# Fitting a minibinder to a pentapeptide repeat protein

The chemical problem at this site was how to bury nonpolar surface among so many charges. The target, a pentapeptide repeat-containing protein from Nitrospinaceae, presented lysines and arginines interspersed with small polar residues and exposed aliphatic side chains.

Target sequence: MTVPGETQRQRAEANKSGLQKANLLGHDLRGADLEEADLSQANLRKSKLDGANLKRARLSGAALSTADLSGADLTGADLTQAELIGTRLQQARLCNATLHRATLSKADLTGADLTGADLSQVINLTCAQLASARVDKTTRLPDYIRLDWLTDTEFKCRDNKRRLDEP

Starting binder, 84 residues: SFFFFFDDFDDIDESNFSPELKEQMAELKKLIDRYDRRGMSDEGLKIVFLDFIDERDFSDFELDALVRLFNRLMKERNKRLQQQ

Here is the predicted structure of the unmutated complex.
């Protein structure tokens, strides 16, 4: 039962510890306070999360494909195995976030802060994506990416992804 | 490694899909079916899907449709494997 006049954002904020596996497809959650929310395995595809506070949120296994997380604060968030296909992450703070085994195909990481983030085993991360983001030597990267650091802030990126062979 | 599936809450509604998108969805299905028949693992099929979408340009609408299709195909496949 919804409260009359309650926005999708207000409902999500009120229930943020219980959003595991929630259906939030296409929901308007812009600016929502979802700090430490349990959104594990939630369906957030096509949702608007622009500027949301998702610090230390549980987003493991969440579906975020084509969601807008522009400017969102995901500092320390758990995005392990999250689906981030085509996700807008421009200017997002992903400092110290865990993206282990996440999928980032077509994600826009322009200006995102990935310092300290764990991107190990991320699927289909590109050098262009990394060059567009803020990365440092504490950022963990998948084995097919190699950064040759020129200074503390500048690097050359090599992508050694192997083509998928037939079985 | 664990391959996740979402319970998609709606059937895929193709009424607004362009002929081009329907063609790409058919190509993806054929590709996944071919590798699945060759015994490719869940992880392998996921890589096939991700390479398919990375090699092409799609709008957000089209990406959503292709993701939903892939998830449905994998859900149906896993049901079949569990019933063996």
């Amino acid at each position: 039962m919804t409260v009359p006049g309650e926005t999708q954002r207000q409902r999500a904020e009120a229930n943020k510890s219980g959003l595991q596996k929630a259906n939030l497809l296409g929901h308007d959650l812009r600016g929502a306070d979802l700090e430490e929310a349990d959104l594990s395995q939630a369906n957030l595809r096509k949702s608007k999360l622009d500027g949301a506070n998702l610090k230390r949120a549980r987003l493991s296994g969440a579906a975020l494909s084509t969601a807008d997380l522009s400017g969102a604060d995901l500092t320390g968030a758990d995005l392990t195995q999250a689906e981030l296909i085509g996700t807008r992450l421009q200017q997002a703070r992903l400092c110290n976030a865990t993206l282990h085994r996440a999928t980032l195909s077509k994600a826009d990481l322009t200006g995102a802060d990935l310092t300290g983030a764990d991107l190990s085993q991320v699927i289909n991360l590109t050098c262009a994506q990394l060059a567009s983001a803020r990365v440092d030597k504490t950022t963990r990267l998948p084995d097919y990416i190699r950064l040759d650091w020129l200074t503390d802030t500048e690097f050359k990126c090599r992508d050694n992804k192997r083509r998928l062979d037939e079985p | 490694s664990f391959f996740f599936f979402f319970d998609d809450f709606d059937d895929i509604d193709e009424s607004n899909f362009s002929p081009e998108l329907k063609e790409q969805m058919a190509e993806l299905k054929k590709l996944i079916d071919r590798y699945d028949r060759r015994g490719m693992s869940d992880e392998g099929l996921k890589i096939v899907f991700l390479d398919f979408i990375d090699e092409r340009d799609f709008s957000d609408f089209e990406l959503d449709a292709l993701v939903r299709l892939f998830n449905r195909l994998m859900k149906e496949r896993n049901k079949r494997l569990q019933q063996q």

All structures and changes in binding were predicted computationally, and none was confirmed by measurement. Each mutant was made from the best design so far, the reference, and compared with it.

## Helix 3 and its neighbours

The first mutant changed binder serine 1 to leucine, arginine 38 to leucine and aspartate 60 to asparagine. Ser1 had no stable contact, Arg38 lay against target Pro167, and Asp60 formed a salt bridge with target Arg88. Bearing these substitutions, the binder was predicted to bind less strongly. Both the proline contact and the bridge disappeared, and either loss could have mattered.

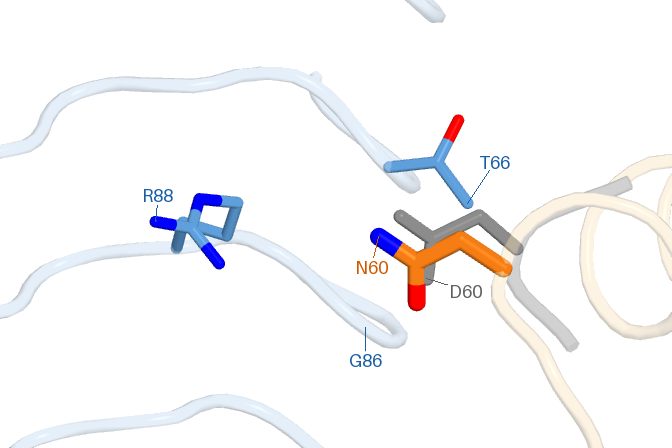
Aspartate 60 to asparagine near target Thr66, Gly86 and Arg88, with the old side chain gray, the new one orange and the target blue. Only one of the repeated predictions is pictured each time, with dashes for its possible hydrogen bonds; only those that persist from model to model count as bonds in the text.

Next came phenylalanine 6 to asparagine and glutamine 24 to lysine. Only Phe6 had touched the target, at Ala63. This binder roughly matched the reference in prediction. Neither new residue held a contact, so the ring seemed dispensable.

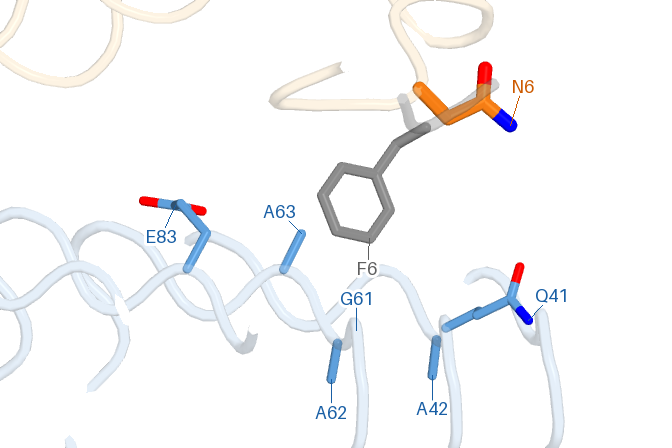
Phenylalanine 6 to asparagine near target Gln41, Ala63 and Glu83.

Leucine 50 to alanine trimmed a helix 2 side chain nestled against target Ile85, Thr103 and Ile123. The modelled complex suggested essentially unchanged binding. The Ala50 backbone hydrogen-bonded to target Ser105 and Asn124, while binder Ile47 and Phe49 took over the isoleucine contacts, perhaps compensating.

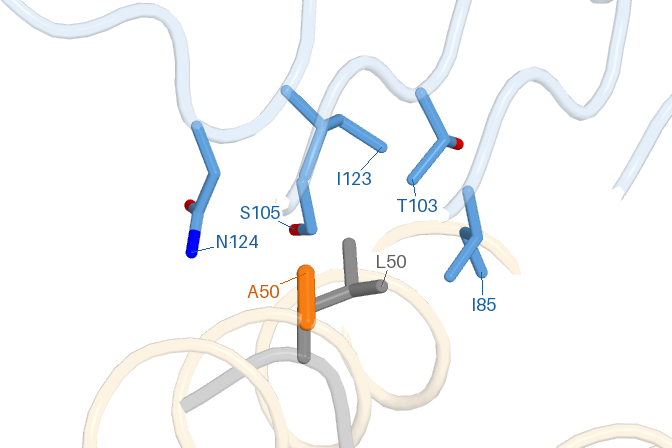
Leucine 50 to alanine among target Ile85, Thr103, Ile123 and Asn124.

Arginine 34 to tyrosine came with leucine 63 to glutamate and aspartate 64 to glutamate. Arg34 had no regular partner, Leu63 leaned on target Lys106, and Asp64 paired with target Lys46. Predicted binding shrank sharply. No reliable pose emerged, leaving the cause uncertain, although burying a charge in place of Leu63 could have been costly.

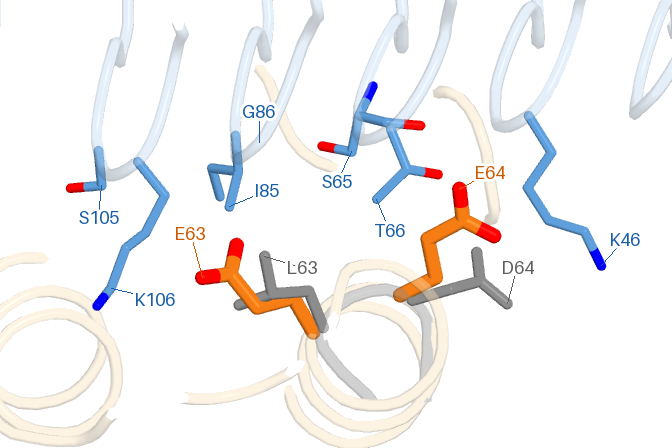
Leucine 63 and aspartate 64 to glutamate, laid onto the earlier pose near target Lys46, Thr66 and Lys106.

Phenylalanine 6 to asparagine returned alongside aspartate 64 to leucine, replacing the residues that met target Ala63 and Lys46. The computed consequence was strengthened binding, and this became the reference. Leu64 settled against target Arg45, Lys46, Ser65 and Thr66, while binder Asp7 and Asp11 bridged to Arg45 and Lys46, respectively. Since Asn6 had appeared in a neutral mutant, leucine was the likelier contributor, covering the nonpolar stems of those basic side chains.

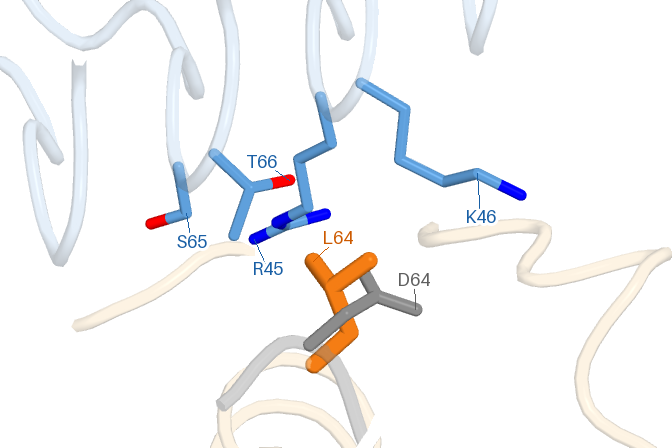
Aspartate 64 to leucine beside target Arg45, Lys46, Ser65 and Thr66.

## Helix 2 and its flanks

Phenylalanine 49 to valine altered a residue that only grazed target Ile85. Predicted binding moved downward. Val49 made no lasting contact, and binder Ile53 shifted from target Ser105 to Lys106, so the ring may have helped position its neighbours.

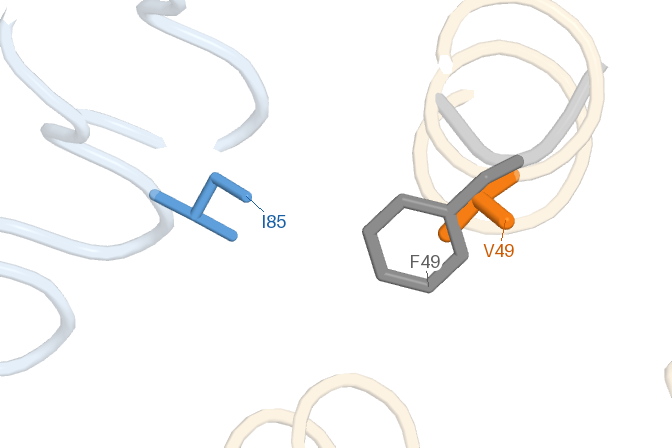
Phenylalanine 49 to valine near target Ile85.

Aspartate 51 to glutamate was paired with isoleucine 53 to leucine. Asp51 had hydrogen-bonded to target Asn124, and Ile53 had rested on target Ile85 and Ser105. With these substitutions, the binder was expected to bind less strongly. Glu51 lost the hydrogen bond, and Leu53 kept Ile85 but left Ser105. Both edits preserved chemical class, suggesting that length or branching mattered.

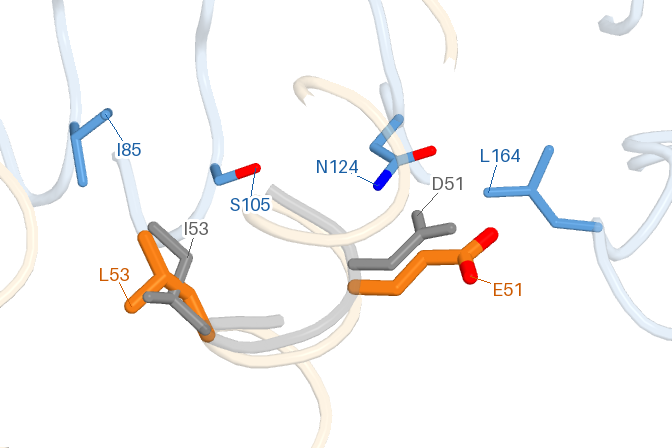
Isoleucine 53 to leucine and aspartate 51 to glutamate near target Ile85, Ser105, Asn124 and Leu164.

Another mutant combined phenylalanine 5 to proline, isoleucine 47 to glutamine and leucine 50 to alanine. Phe5 had no steady partner, Ile47 touched target Ile123 and Leu164, and Leu50 still covered the patch around target Ile85. This binder was predicted to outbind the reference and replaced it. Pro5 met target Gln41, Gln47 and the Ala50 backbone hydrogen-bonded to target Asn124, and binder Asp51 reached target Lys161. Alanine alone had been neutral earlier, so the gain probably needed its companions or the changed background.

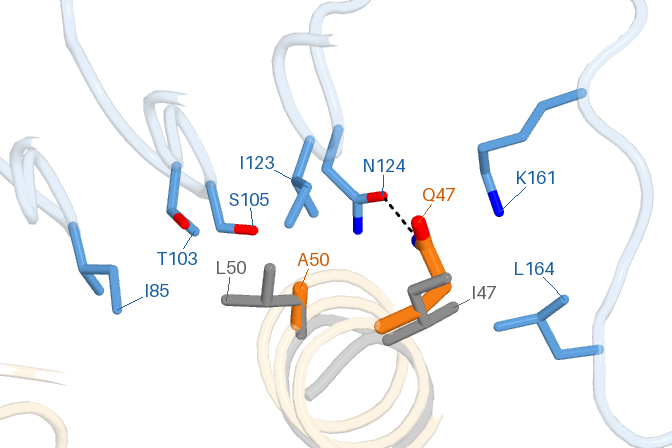
Leucine 50 to alanine and isoleucine 47 to glutamine near target Ile123, Asn124, Lys161 and Leu164.

Tyrosine 35 to lysine replaced a helix 1 residue hydrogen-bonded to the backbone of target Asp165. The model suggested little change in binding. Lys35 merely brushed target Glu166, implying that the bond had contributed little.

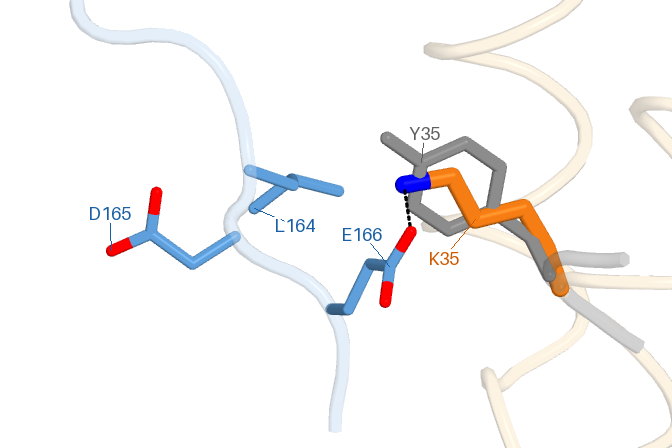
Tyrosine 35 to lysine near target Leu164, Asp165 and Glu166.

Aspartate 10 to glycine, glutamate 43 to aspartate, glutamate 55 to aspartate and leucine 63 to isoleucine arrived together. Asp10 and Glu55 had no stable contacts, Glu43 skimmed target Ile123, and Leu63 lay on target Thr66. Predicted binding grew, and all these edits were kept. Asp43 and Asp55 formed salt bridges with target Arg101 and Arg163, respectively, while Ile63 retained Thr66 and Gly10 grazed target Leu25. The shorter acids may have placed their charges better, though no edit was isolated.

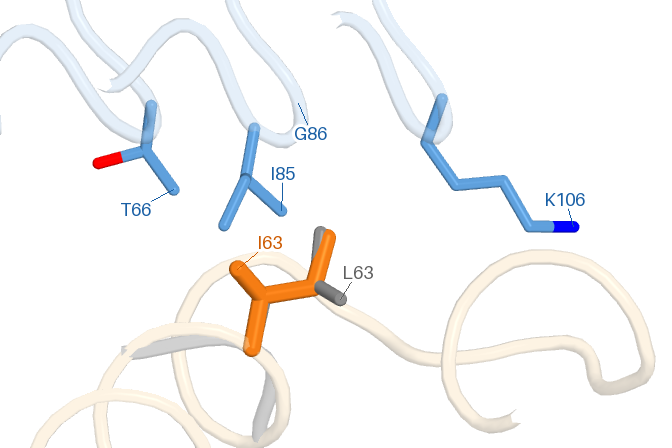
Leucine 63 to isoleucine near target Thr66, Ile85 and Lys106.

Tyrosine 35 to phenylalanine removed the hydroxyl from a residue now only lightly touching target Leu164 and Asp165. The computed consequence was roughly preserved binding. Phe35 rested on Leu164, and the position again looked tolerant.

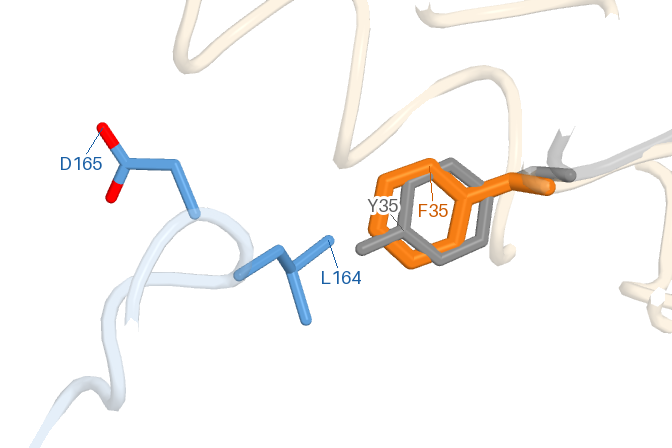
Tyrosine 35 to phenylalanine beside target Leu164 and Asp165.

## The N-terminal loop and the helical faces

Proline 5 to alanine came with valine 48 to phenylalanine and valine 67 to leucine. Pro5 had touched target Lys21, Val48 target Leu164, and Val67, faintly, target Arg45, Ser65, Glu83 and Ile85. Predicted binding stayed about level. Phe48 kept Leu164 and Leu67 met Glu83, but binder Phe4 left Glu83 and binder Asp43 lost its bridge. Gains and losses may have cancelled.

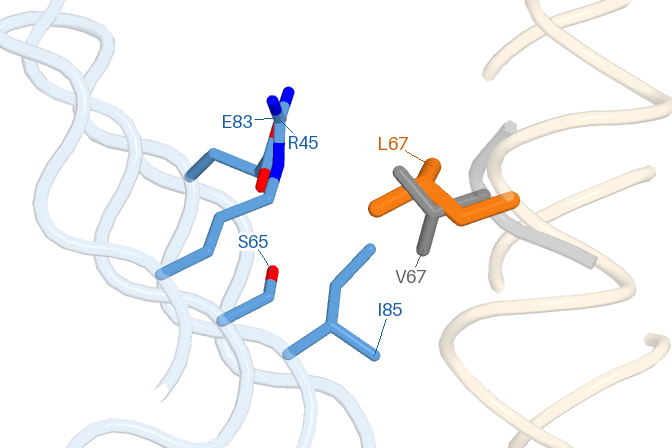
Valine 67 to leucine near target Arg45, Ser65, Glu83 and Ile85.

Serine 1 to lysine and valine 67 to methionine changed the free terminus and that same lightly engaged valine. The binder was predicted to bind less strongly. Lys1 stayed free and Met67 pressed on target Ser65, Glu83 and Ile85, but binder Ala50, Ile53 and Leu64 lost packing. The longer side chain may have wedged the helices away.

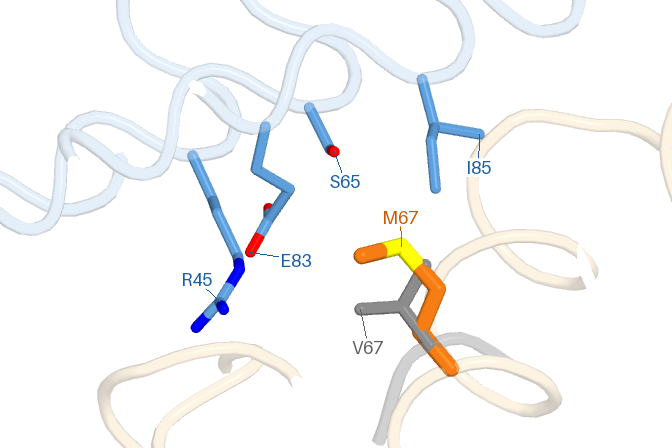
Valine 67 to methionine near target Arg45, Ser65, Glu83 and Ile85.

Phenylalanine 4 to methionine accompanied leucine 64 to arginine. Phe4 had spread over target Arg45, Gly61, Ala62, Ala63 and Glu83, and Leu64 over target Arg45, Lys46 and Thr66. This binder fell far short of the reference in prediction. Met4 only brushed target Gln41, and Arg64, despite hydrogen-bonding to Thr66, brought positive charge beside Lys46. Lost aromatic packing and repulsion were both plausible causes.

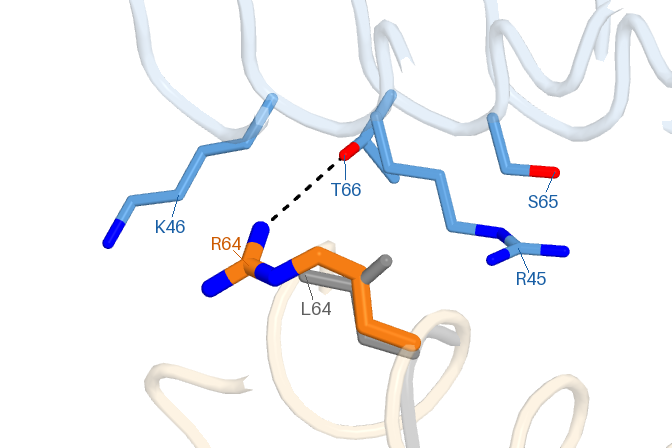
Leucine 64 to arginine beside target Arg45, Lys46 and Thr66.

Serine 1 to lysine recurred with aspartate 54 to asparagine and aspartate 60 to glutamine. Ser1 was unengaged, Asp54 hydrogen-bonded to target Asn124 and the backbone of target Lys106, and Asp60 paired with target Arg88. The model suggested much looser binding. Asn54 lost the Asn124 hydrogen bond, and Gln60 traded its bridge for a bond to the backbone of target Gly86. Neutral amides were probably poor substitutes on this basic surface.

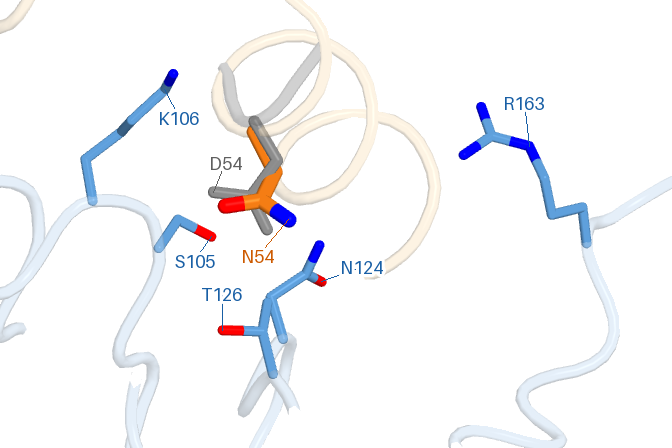
Aspartate 54 to asparagine near target Ser105, Lys106 and Asn124.

Leucine 66 to glycine altered a helix 3 residue with no steady target contact. Predicted binding grew, making this the reference. Gly66 was equally unengaged, but binder Ile63 gained target Ile85, and binder Ile53 moved from target Ser105 to Lys106. The contacts did not clearly explain the gain, especially as glycine usually destabilizes helices.

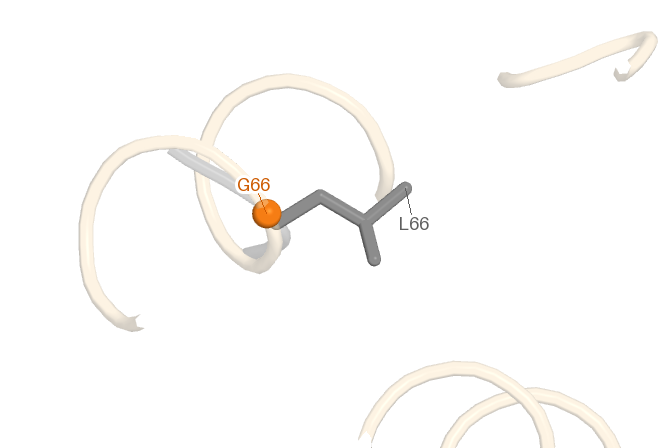
Leucine 66 to glycine, with no target residue close enough to draw.

Proline 5 to arginine, asparagine 6 to glutamine, aspartate 51 to glutamate and aspartate 60 to lysine were then combined. Pro5 had grazed target Lys21 and Gln41, and Asn6 lay on target Asn23 and Asn43. Asp51 engaged target Asn124, Lys161 and Arg163, while Asp60 still held target Arg88. The computed consequence was greatly weakened binding. No pose was trustworthy, though added positive charge facing basic residues was a reasonable suspect.

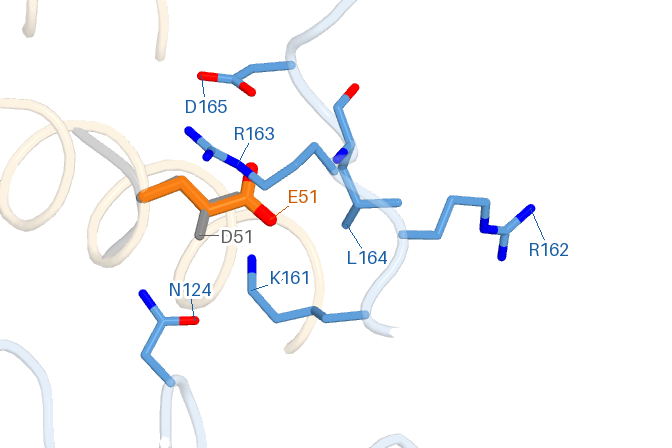
Aspartate 51 to glutamate, laid onto the earlier pose near target Asn124, Lys161 and Arg163.

## What the target wants

The best design was the Gly66 mutant, with a confidently modelled interface and far stronger predicted binding than the start.

Final binder: SFFFPNDDFGDIDESNFSPELKEQMAELKKLIDRYDRRGMSDDGLKQVFADFIDDRDFSDFEILAGVRLFNRLMKERNKRLQQQ

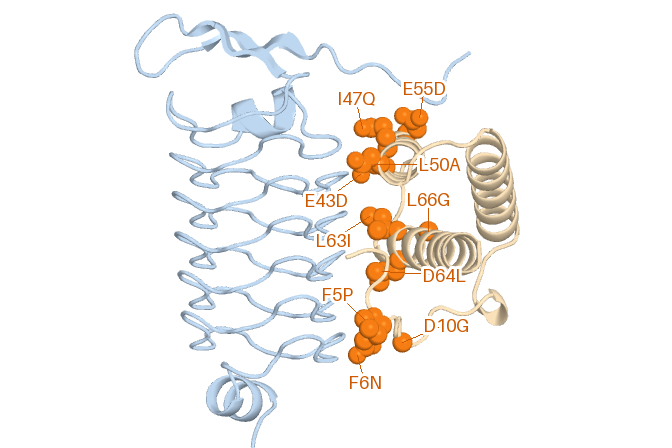
The final complex, with the target pale blue, the binder pale orange and side chains that differ from the start as orange spheres.

The predictions favored short acids facing the target's basic residues: binder Asp11 at Lys46, Asp43 at Arg101, Asp51 at Lys161 and Arg163, Asp55 at Arg163, and Asp60 at Arg88. Around target Asn124 they favored hydrogen bonding, from binder Gln47, Asp51, Asp54 and the backbone of a small Ala50.

Nonpolar packing suited the rest, with binder Phe4 and Leu64 against target Arg45, Ile63 against target Thr66 and Ile85, and Ile53 against target Lys106. Binder position 49 preferred phenylalanine to valine and position 66 glycine to leucine, whereas position 35 was permissive.

The predictions argued against neutralizing or reversing binder Asp60, neutralizing Asp54, lengthening Asp51, replacing Phe4, or placing arginine at 64 or methionine at 67. Each of these was tested only alongside other edits, so the individual warnings remained inferences.